The target was a nuclear transport factor 2 family protein from Sphingobacterium, possibly a single domain of it. The site was a largely helical surface near its N-terminus, together with the adjoining loops.

Target sequence: MTTMNYSIAIIQAIHTFVNAADTRNTFVLAAVMHDAYQNIQDGFFEQKGIFIFSKTRYIELIETKRFGGSPRTIKIESIDERGNIAIAKVILESELLHFSSNITLVNENSEWKILYNVPSIRKKS

Starting 78-residue minibinder: MIFDDFTTSEALEVAKKRLKAAKEAEEKGEAKIAPKAYPKKDTVYFQLLVVVKDEDGDLTAYSYMFRIKKSQLPEVLE

This is the structural model for those sequences.
């Protein structure tokens, strides 16, 4: 991310979303997610195809240890902020996985929340 | 990046130290910071985001999370 002055609250929401999932802090995770959240991903570990998860399902995957729990580095490549909607391109890496994500955020009541997460996930060799 | 989940007096002192260091860095123009609280009954998850320039001039962000008593939050923010 360049020296351009992005809304730090958008960066904070992205970091909270990733870190809460990585540490299985589902209270904070739910707080940063919009109630209409959808996770739309191309691939799921070794399985190919499109997987779509609601907020409830995504949190359940974290709680049951099907998803999350591994530390990931975060690189925000860009933020396209258009008023109360933002779209970020984010690269995440854990020990085993590489994520190339588009994340959509909305600002309601002076609070940025994660509405969509659209990752492309691959195993690292 | 560090995610700390403390409810002891040690967690309070770590949160105070990290926020103080982050505020000092921001005053020097070395960082931008964003504290945020997520209250849950008698506790609060206090998050501190610190954004700094890396060696290539790009922005790097660090996030810390502390679980403290809600009554302790003013002391941390002081």
């Amino acid at each position: 991310m360049t020296t351009m002055n992005y809304s730090i609250a958008i960066i904070q929401a992205i970091h909270t979303f990733v870190n809460a999932a990585d540490t299985r802090n589902t209270f904070v995770l739910a707080a940063v997610m919009h109630d209409a959240y959808q996770n739309i991903q191309d691939g799921f570990f070794e399985q190919k195809g499109i997987f779509i998860f609601s907020k409830t399902r995504y949190i359940e995957l974290i709680e049951t240890k099907r998803f999350g729990g591994s530390p990931r580095t975060i690189k925000i490549e860009s933020i396209d902020e258009r008023g109360n909607i933002a779209i970020a391109k984010v690269i995440l890496e854990s020990e085993l996985l590489h994520f190339s994500s588009n994340i959509t955020l909305v600002n309601e009541n002076s609070e940025w929340k994660i509405l969509y997460n659209v990752p492309s996930i691959r195993k690292k060799s | 990046m560090i995610f700390d989940d403390f409810t002891t007096s040690e967690a309070l002192e770590v949160a105070k130290k990290r926020l103080k260091a982050a505020k000092e860095a921001e005053e020097k123009g070395e960082a931008k910071i964003a504290p945020k609280a997520y209250p849950k009954k008698d506790t609060v998850y206090f998050q501190l985001l610190v954004v700094v320039k890396d060696e290539d001039g790009d922005l790097t962000a660090y996030s810390y999370m502390f679980r403290i008593k809600k009554s302790q939050l003013p002391e941390v923010l002081e």

The binder faced the site with three strands. Its A34, Q47, L49 and V51 met the target helix bearing I8, I11, Q12, H15 and T16, while its Y38, K40 and Y45 covered a target patch formed by N25, F27, V28 and A31. Each round modified the best binder so far, termed the incumbent. All structures and outcomes were computational predictions, and none was tested in the laboratory.

In round 1, Y to K at position 38 and Y to R at position 45 were checked together in silico and looked like a major downgrade. Binder Y38, on the first strand, had lain against target V28 and A31, and binder Y45, on the second, against target N25, F27 and V28. The variant could not be placed reliably. Positive charges probably suited this mostly nonpolar patch poorly, although their separate effects were unresolved.

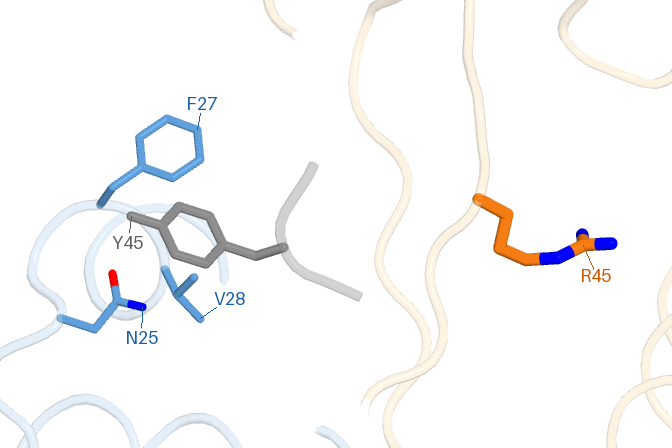
Y to R at position 45, overlaid on the earlier pose, with the old side chain in gray, the new one in orange and target N25, F27 and V28 in blue. These views use one predicted model apiece and draw its polar contacts as dashes; some don't hold up in repeat predictions, and the text doesn't count them.

In round 2, with A to G at position 34 and Y to V at position 45, predicted affinity fell far below the incumbent's. Binder A34, on the first strand, had touched target I8 and made a backbone hydrogen bond to target Q12. Again no dependable pose emerged. Glycine may have loosened the strand, valine may have been too short to replace the ring, or both.

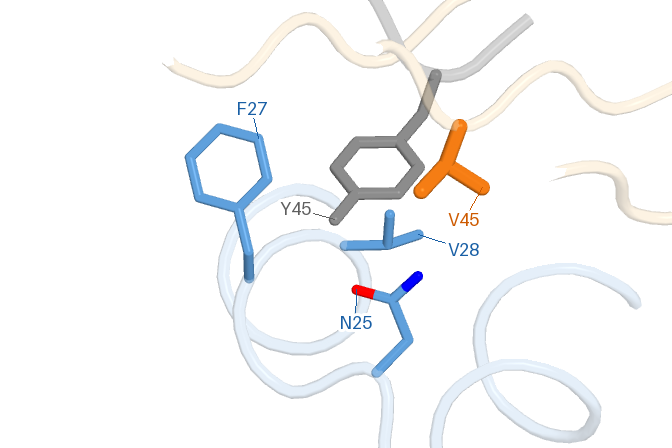
Y to V at position 45, beside target N25, F27 and V28.

In round 3, Y to A at position 38 yielded a much looser predicted binder. Removing the ring that covered target V28 and A31 was enough to leave the binding mode uncertain, suggesting that this tyrosine anchored the sheet.

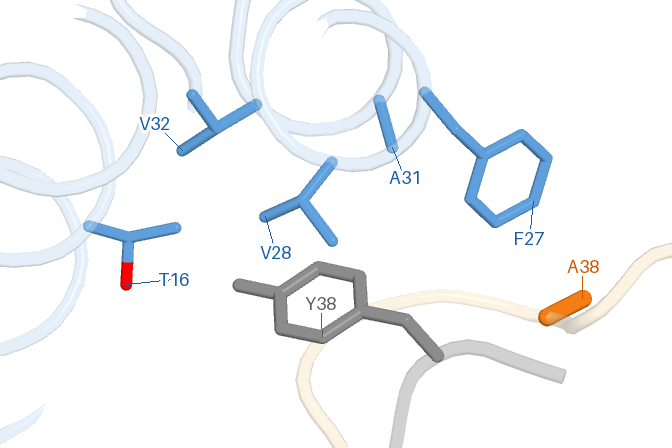
Y to A at position 38, overlaid on the earlier pose, with target T16, F27, V28, A31 and V32.

In round 4, the computed verdict on K to R at position 32 with Y to W at position 64 was improved binding. On the first strand, binder K32 had only grazed target I8, whereas R32 rested against it and hydrogen-bonded to the backbone of target Y6. Neither aromatic residue at position 64, on the third strand, engaged the target consistently. The guanidinium group offered a plausible explanation, but neither substitution was tested alone. Both were carried forward.

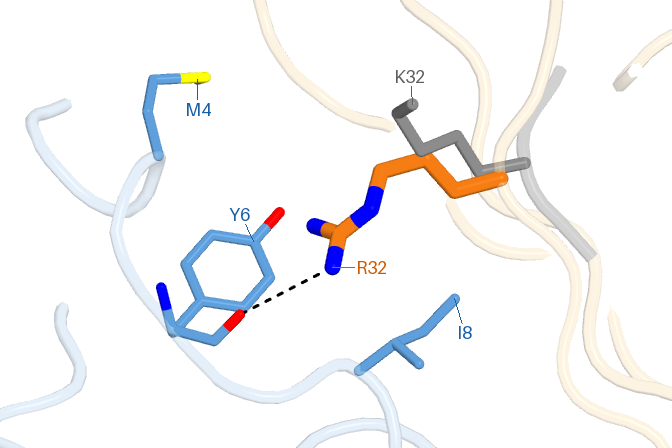
K to R at position 32, near target M4, Y6 and I8.

In round 5, R to N at position 32 was modelled and appeared to make little difference. Asparagine lost the hydrogen bond to target Y6 and only brushed target M4 and I8, which cautioned against attributing the previous gain to that bond. The incumbent kept R32.

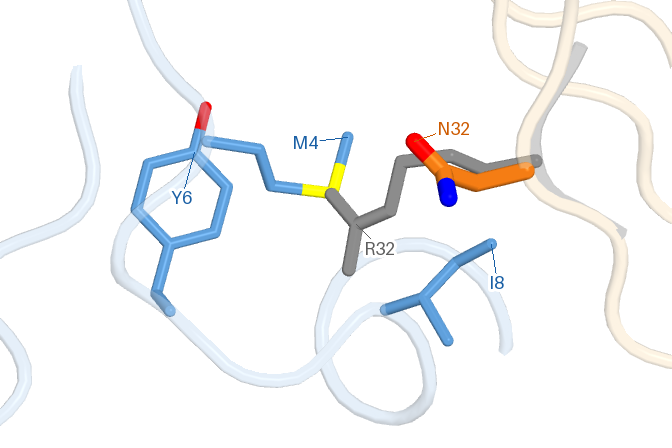
R to N at position 32, near target M4, Y6 and I8.

In round 6, with K to R at position 36, computed affinity declined relative to the incumbent. Like lysine, arginine at this first-strand position touched target Q12 and formed a salt bridge with target E111. It also packed against E111, and binder R32 reached target M4, so the contacts did not explain the decline.

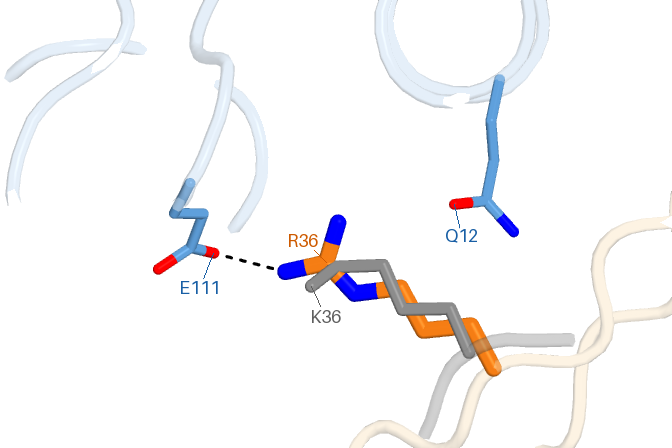
K to R at position 36, with target Q12 and E111.

In round 7, K to Y at position 40, on the first strand, gave a binder predicted to be far looser. Both side chains lay against target F27, and the variant even added contacts from binder Q47 to target T16 and from binder S63 to target H15. A rigid ring may have fitted less well than the flexible, charged lysine, but the contacts revealed no clear cause.

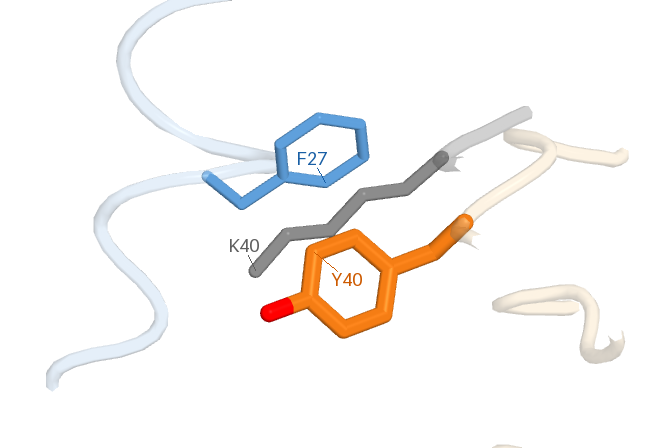
K to Y at position 40, beside target F27.

In round 8, the verdict on L to E at position 59 was improved predicted binding. The third-strand leucine had rested on target Y6 in the incumbent, whereas glutamate only skimmed target M4, N5, Y6 and I11. Binder K53 meanwhile gained a hydrogen bond to target N5. The benefit may have been indirect, with the polar side chain letting the target's N-terminal loop settle differently. This variant became the incumbent.

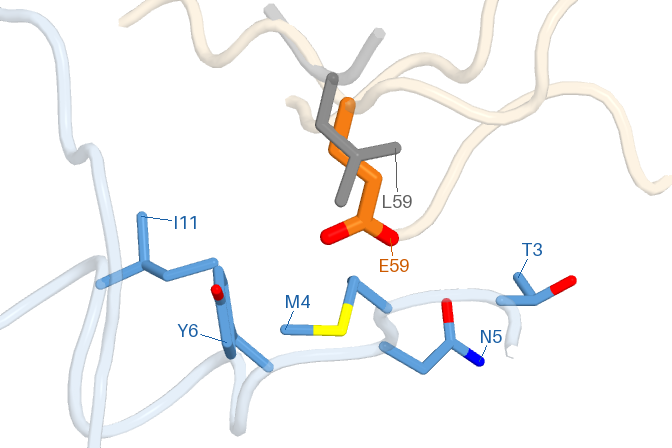
L to E at position 59, with target T3, M4, N5, Y6 and I11.

In round 9, K to Q at position 36 and Y to E at position 45 were checked in silico and looked like a downgrade. Binder Q36 hydrogen-bonded to target Q12 but lacked the salt bridge to target E111. Binder E45 hydrogen-bonded to target N25 and still touched V28, but no longer F27. The new polar contacts apparently did not offset the losses, and either substitution could have been responsible.

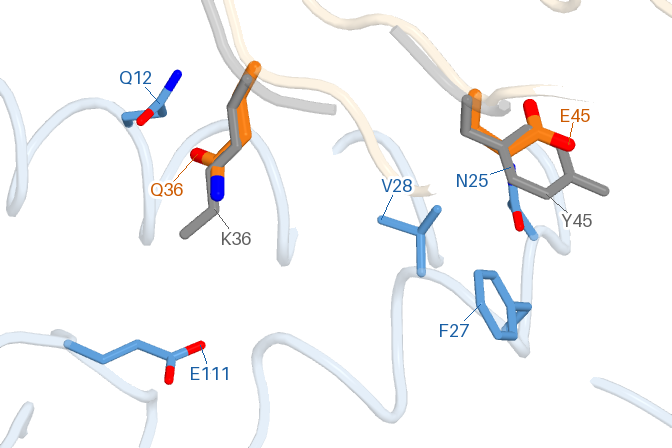
Y to E at position 45 and K to Q at position 36, with target Q12, N25, F27, V28 and E111.

In round 10, with Y to T at position 45, predicted affinity was on par with the incumbent's. Threonine hydrogen-bonded to target N25 and still met V28, while binder Y38 took over contact with target F27 and binder M65 reached target T16 and N19. These gains may have balanced the loss of the ring, the salt bridge to target E111 and the hydrogen bond to target N5. Tyrosine was retained.

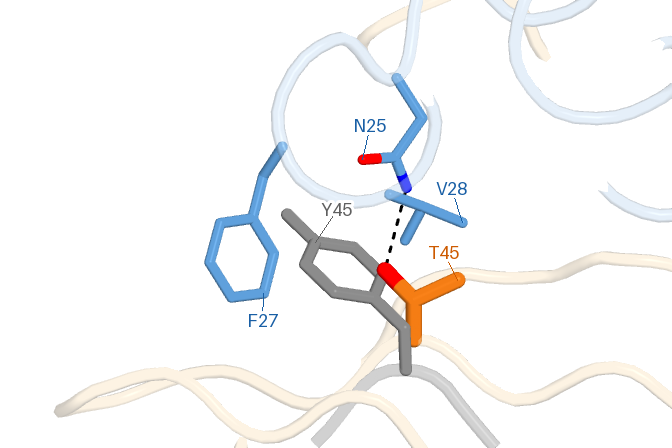
Y to T at position 45, beside target N25, F27 and V28.

In round 11, K to R at position 36 with K to Q at position 53 yielded a binder predicted to match the incumbent. Binder R36 preserved the salt bridge to target E111, while binder Q53, on the second strand, lost the hydrogen bond to target N5. The contacts did not show why arginine was tolerated here but not in round 6. Neither substitution was kept.

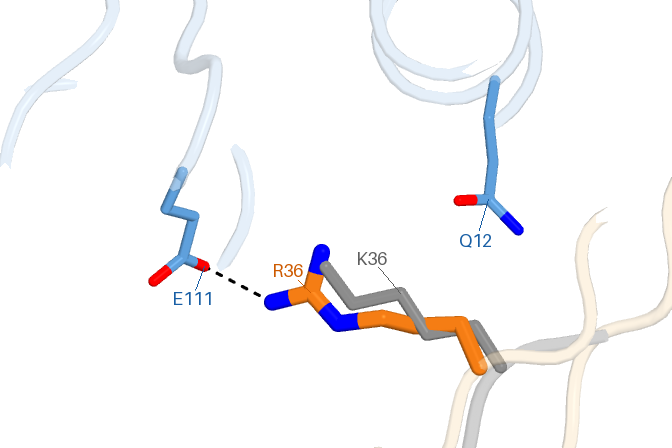
K to R at position 36, with target Q12 and E111.

In round 12, the computed verdict on I to M at position 33 was unchanged binding. Either side chain at this first-strand position made only glancing contact with target I8, and binder V51 parted from target I11 at no evident cost. Isoleucine stayed.

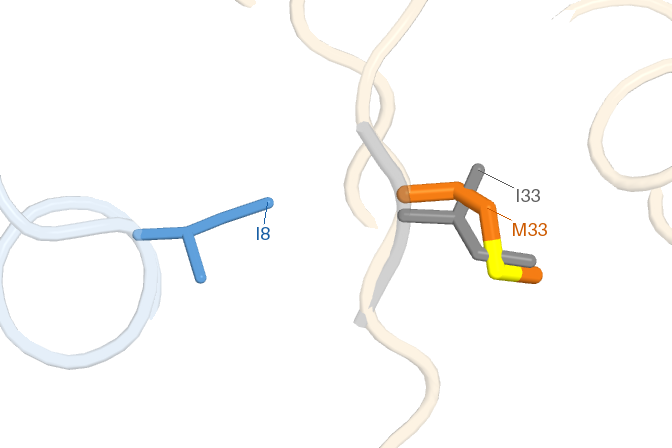
I to M at position 33, near target I8.

In round 13, M to S at position 1 and Y to L at position 45 were modelled together and looked like a severe downgrade. The binder's N-terminal loop lost a faint contact with target R72, and its L45 reached target N25 and V28 but not F27. The salt bridge to target E111 and the contact of binder Y38 with target A31 also disappeared. Position 45 seemed the likelier cause, though this pair could not establish it.

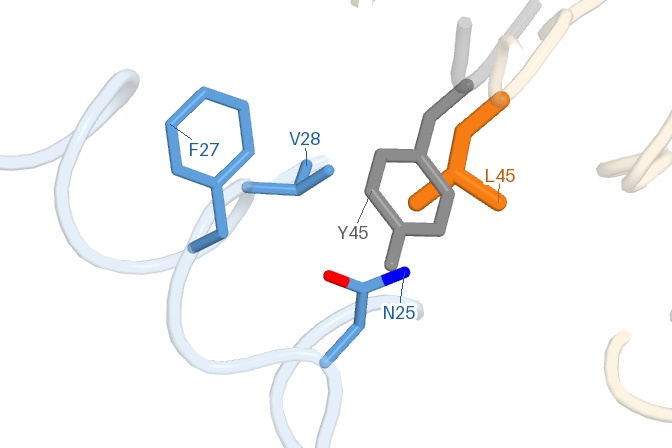
Y to L at position 45, beside target N25, F27 and V28.

In round 14, with M to L at position 65, predicted affinity improved over the incumbent. The third-strand methionine had scarcely reached target V28, whereas leucine sat against target N19 and N25, and binder A34 gained packing with target Q12. The branched, less flexible side chain probably fitted this surface better, outweighing the lost contacts of binder Q47 (a hydrogen bond to target T16) and binder A61 (with target H15). The substitution was carried forward.

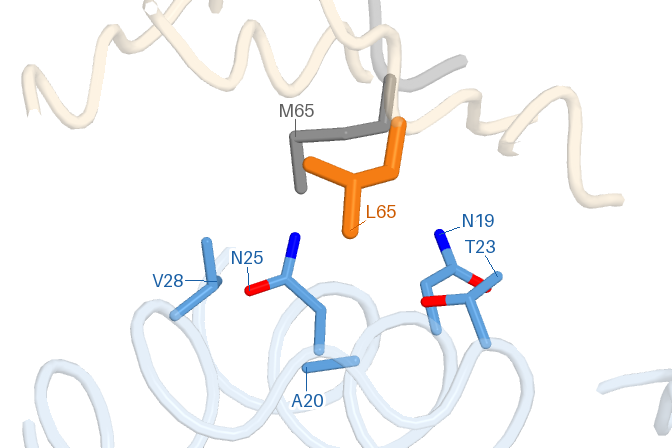
M to L at position 65, with target N19, A20, T23, N25 and V28.

In round 15, Q to M at position 47 yielded a looser predicted binder. The second-strand glutamine had hydrogen-bonded to target Q12 and N19 and lain against T16. Methionine instead leaned on target H15, and binder L65 lost touch with target N19. This polar stretch of helix appeared to favor an amide over a nonpolar chain of similar length.

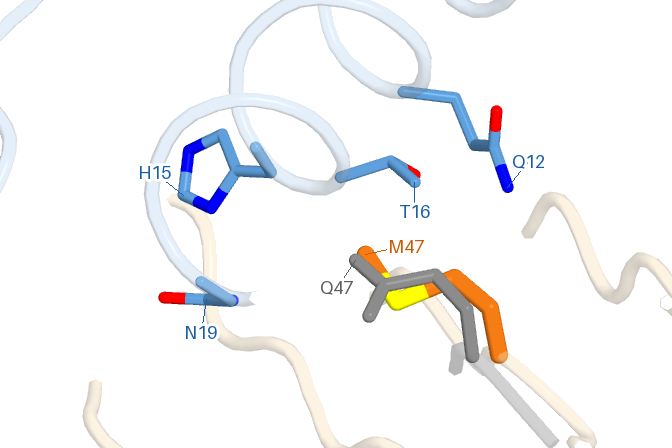
Q to M at position 47, with target Q12, H15, T16 and N19.

In round 16, the verdict on L to F at position 49 was reduced predicted binding. Both residues reached target I8, I11, Q12 and H15 from the second strand. With phenylalanine, however, binder A34 lost its packing against target Q12, and binder Y38 and Q47 lost theirs against target T16. The larger ring may have shifted the sheet on the helix.

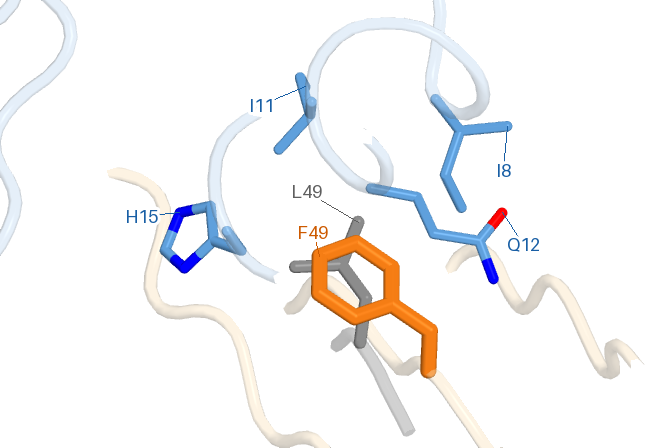
L to F at position 49, with target I8, I11, Q12 and H15.

In round 17, Y to R at position 62 was checked in silico and looked neutral. Neither residue at this third-strand position made lasting contact with the target, and the incumbent stood.

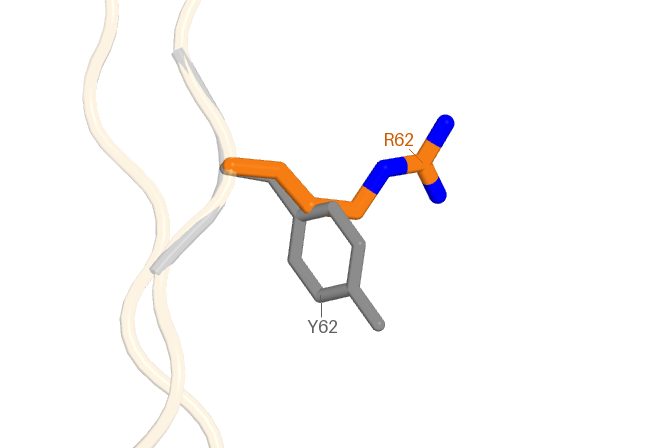
Y to R at position 62, with no target residue near enough to be drawn.

In round 18, with Y to L at position 45 alone, computed affinity dropped far below the incumbent's. Leucine again met target N25 and V28 but missed F27, and binder L65 separated from target N19. Unlike threonine, leucine offered no side-chain hydrogen bond to target N25, which may explain why it could not compensate for the missing ring.

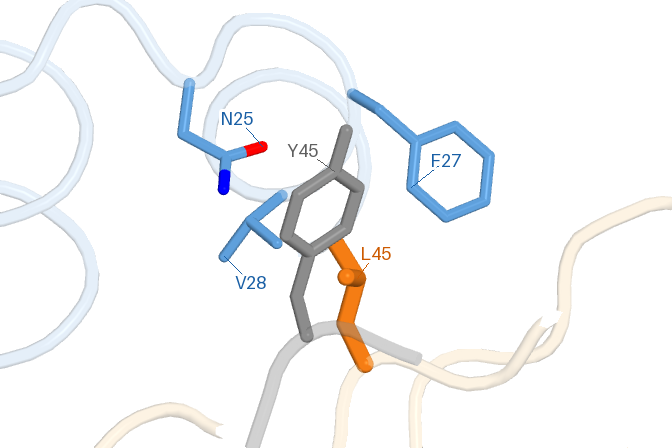
Y to L at position 45, beside target N25, F27 and V28.

In round 19, I to R at position 2 gave a binder predicted to be equivalent to the incumbent. Isoleucine, in the N-terminal loop, had only grazed target T23, and arginine found no stable partner, so little was lost or gained. The substitution was not adopted.

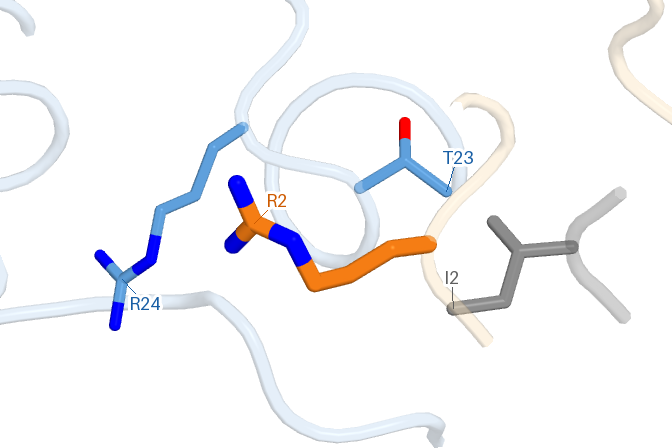
I to R at position 2, with the earlier binder overlaid on the new pose, near target T23 and R24.

The best design overall emerged from round 14 and was predicted to bind far better than the starting binder, with a confidently modelled interface. It carried K to R at position 32, L to E at position 59, Y to W at position 64 and M to L at position 65.

Final sequence: MIFDDFTTSEALEVAKKRLKAAKEAEEKGEARIAPKAYPKKDTVYFQLLVVVKDEDGDETAYSWLFRIKKSQLPEVLE

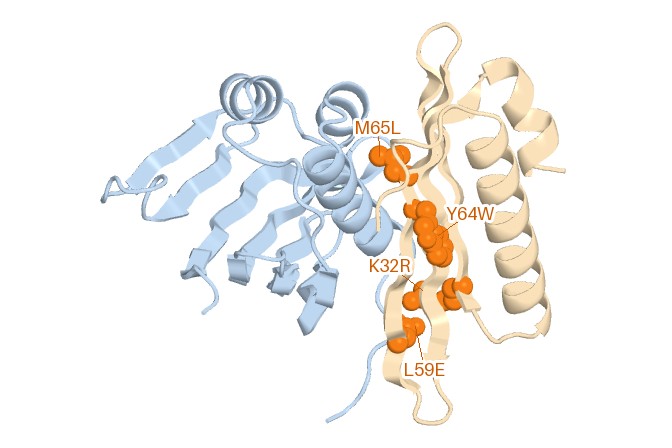
The final complex, with the target in pale blue, the binder in pale orange and the side chains that differ from the start as orange spheres.

Taken together, the predictions favored a sheet that covered the target's nonpolar patch while hydrogen-bonding to the neighboring helix. At the patch, they favored binder Y38 over target V28 and A31, binder K40 beside target F27, and tyrosine at position 45, where a hydrogen-bonding threonine served about equally. Along the helix, they favored leucine at position 49 among target I8, I11, Q12 and H15, glutamine at 47 for target Q12 and N19, and leucine at 65 against target N19 and N25. At the edges, they favored glutamate over leucine at 59, lysine at 36 near target E111, and binder R32 and W64 as a pair, although asparagine could replace that arginine.

The predictions disfavored removing the ring at binder position 38, placing leucine at 45, giving up the amide at 47, and introducing tyrosine at 40 or phenylalanine at 49. The substitutions tried at positions 2, 33 and 62, which had little or no contact with the target, left predicted binding essentially unchanged.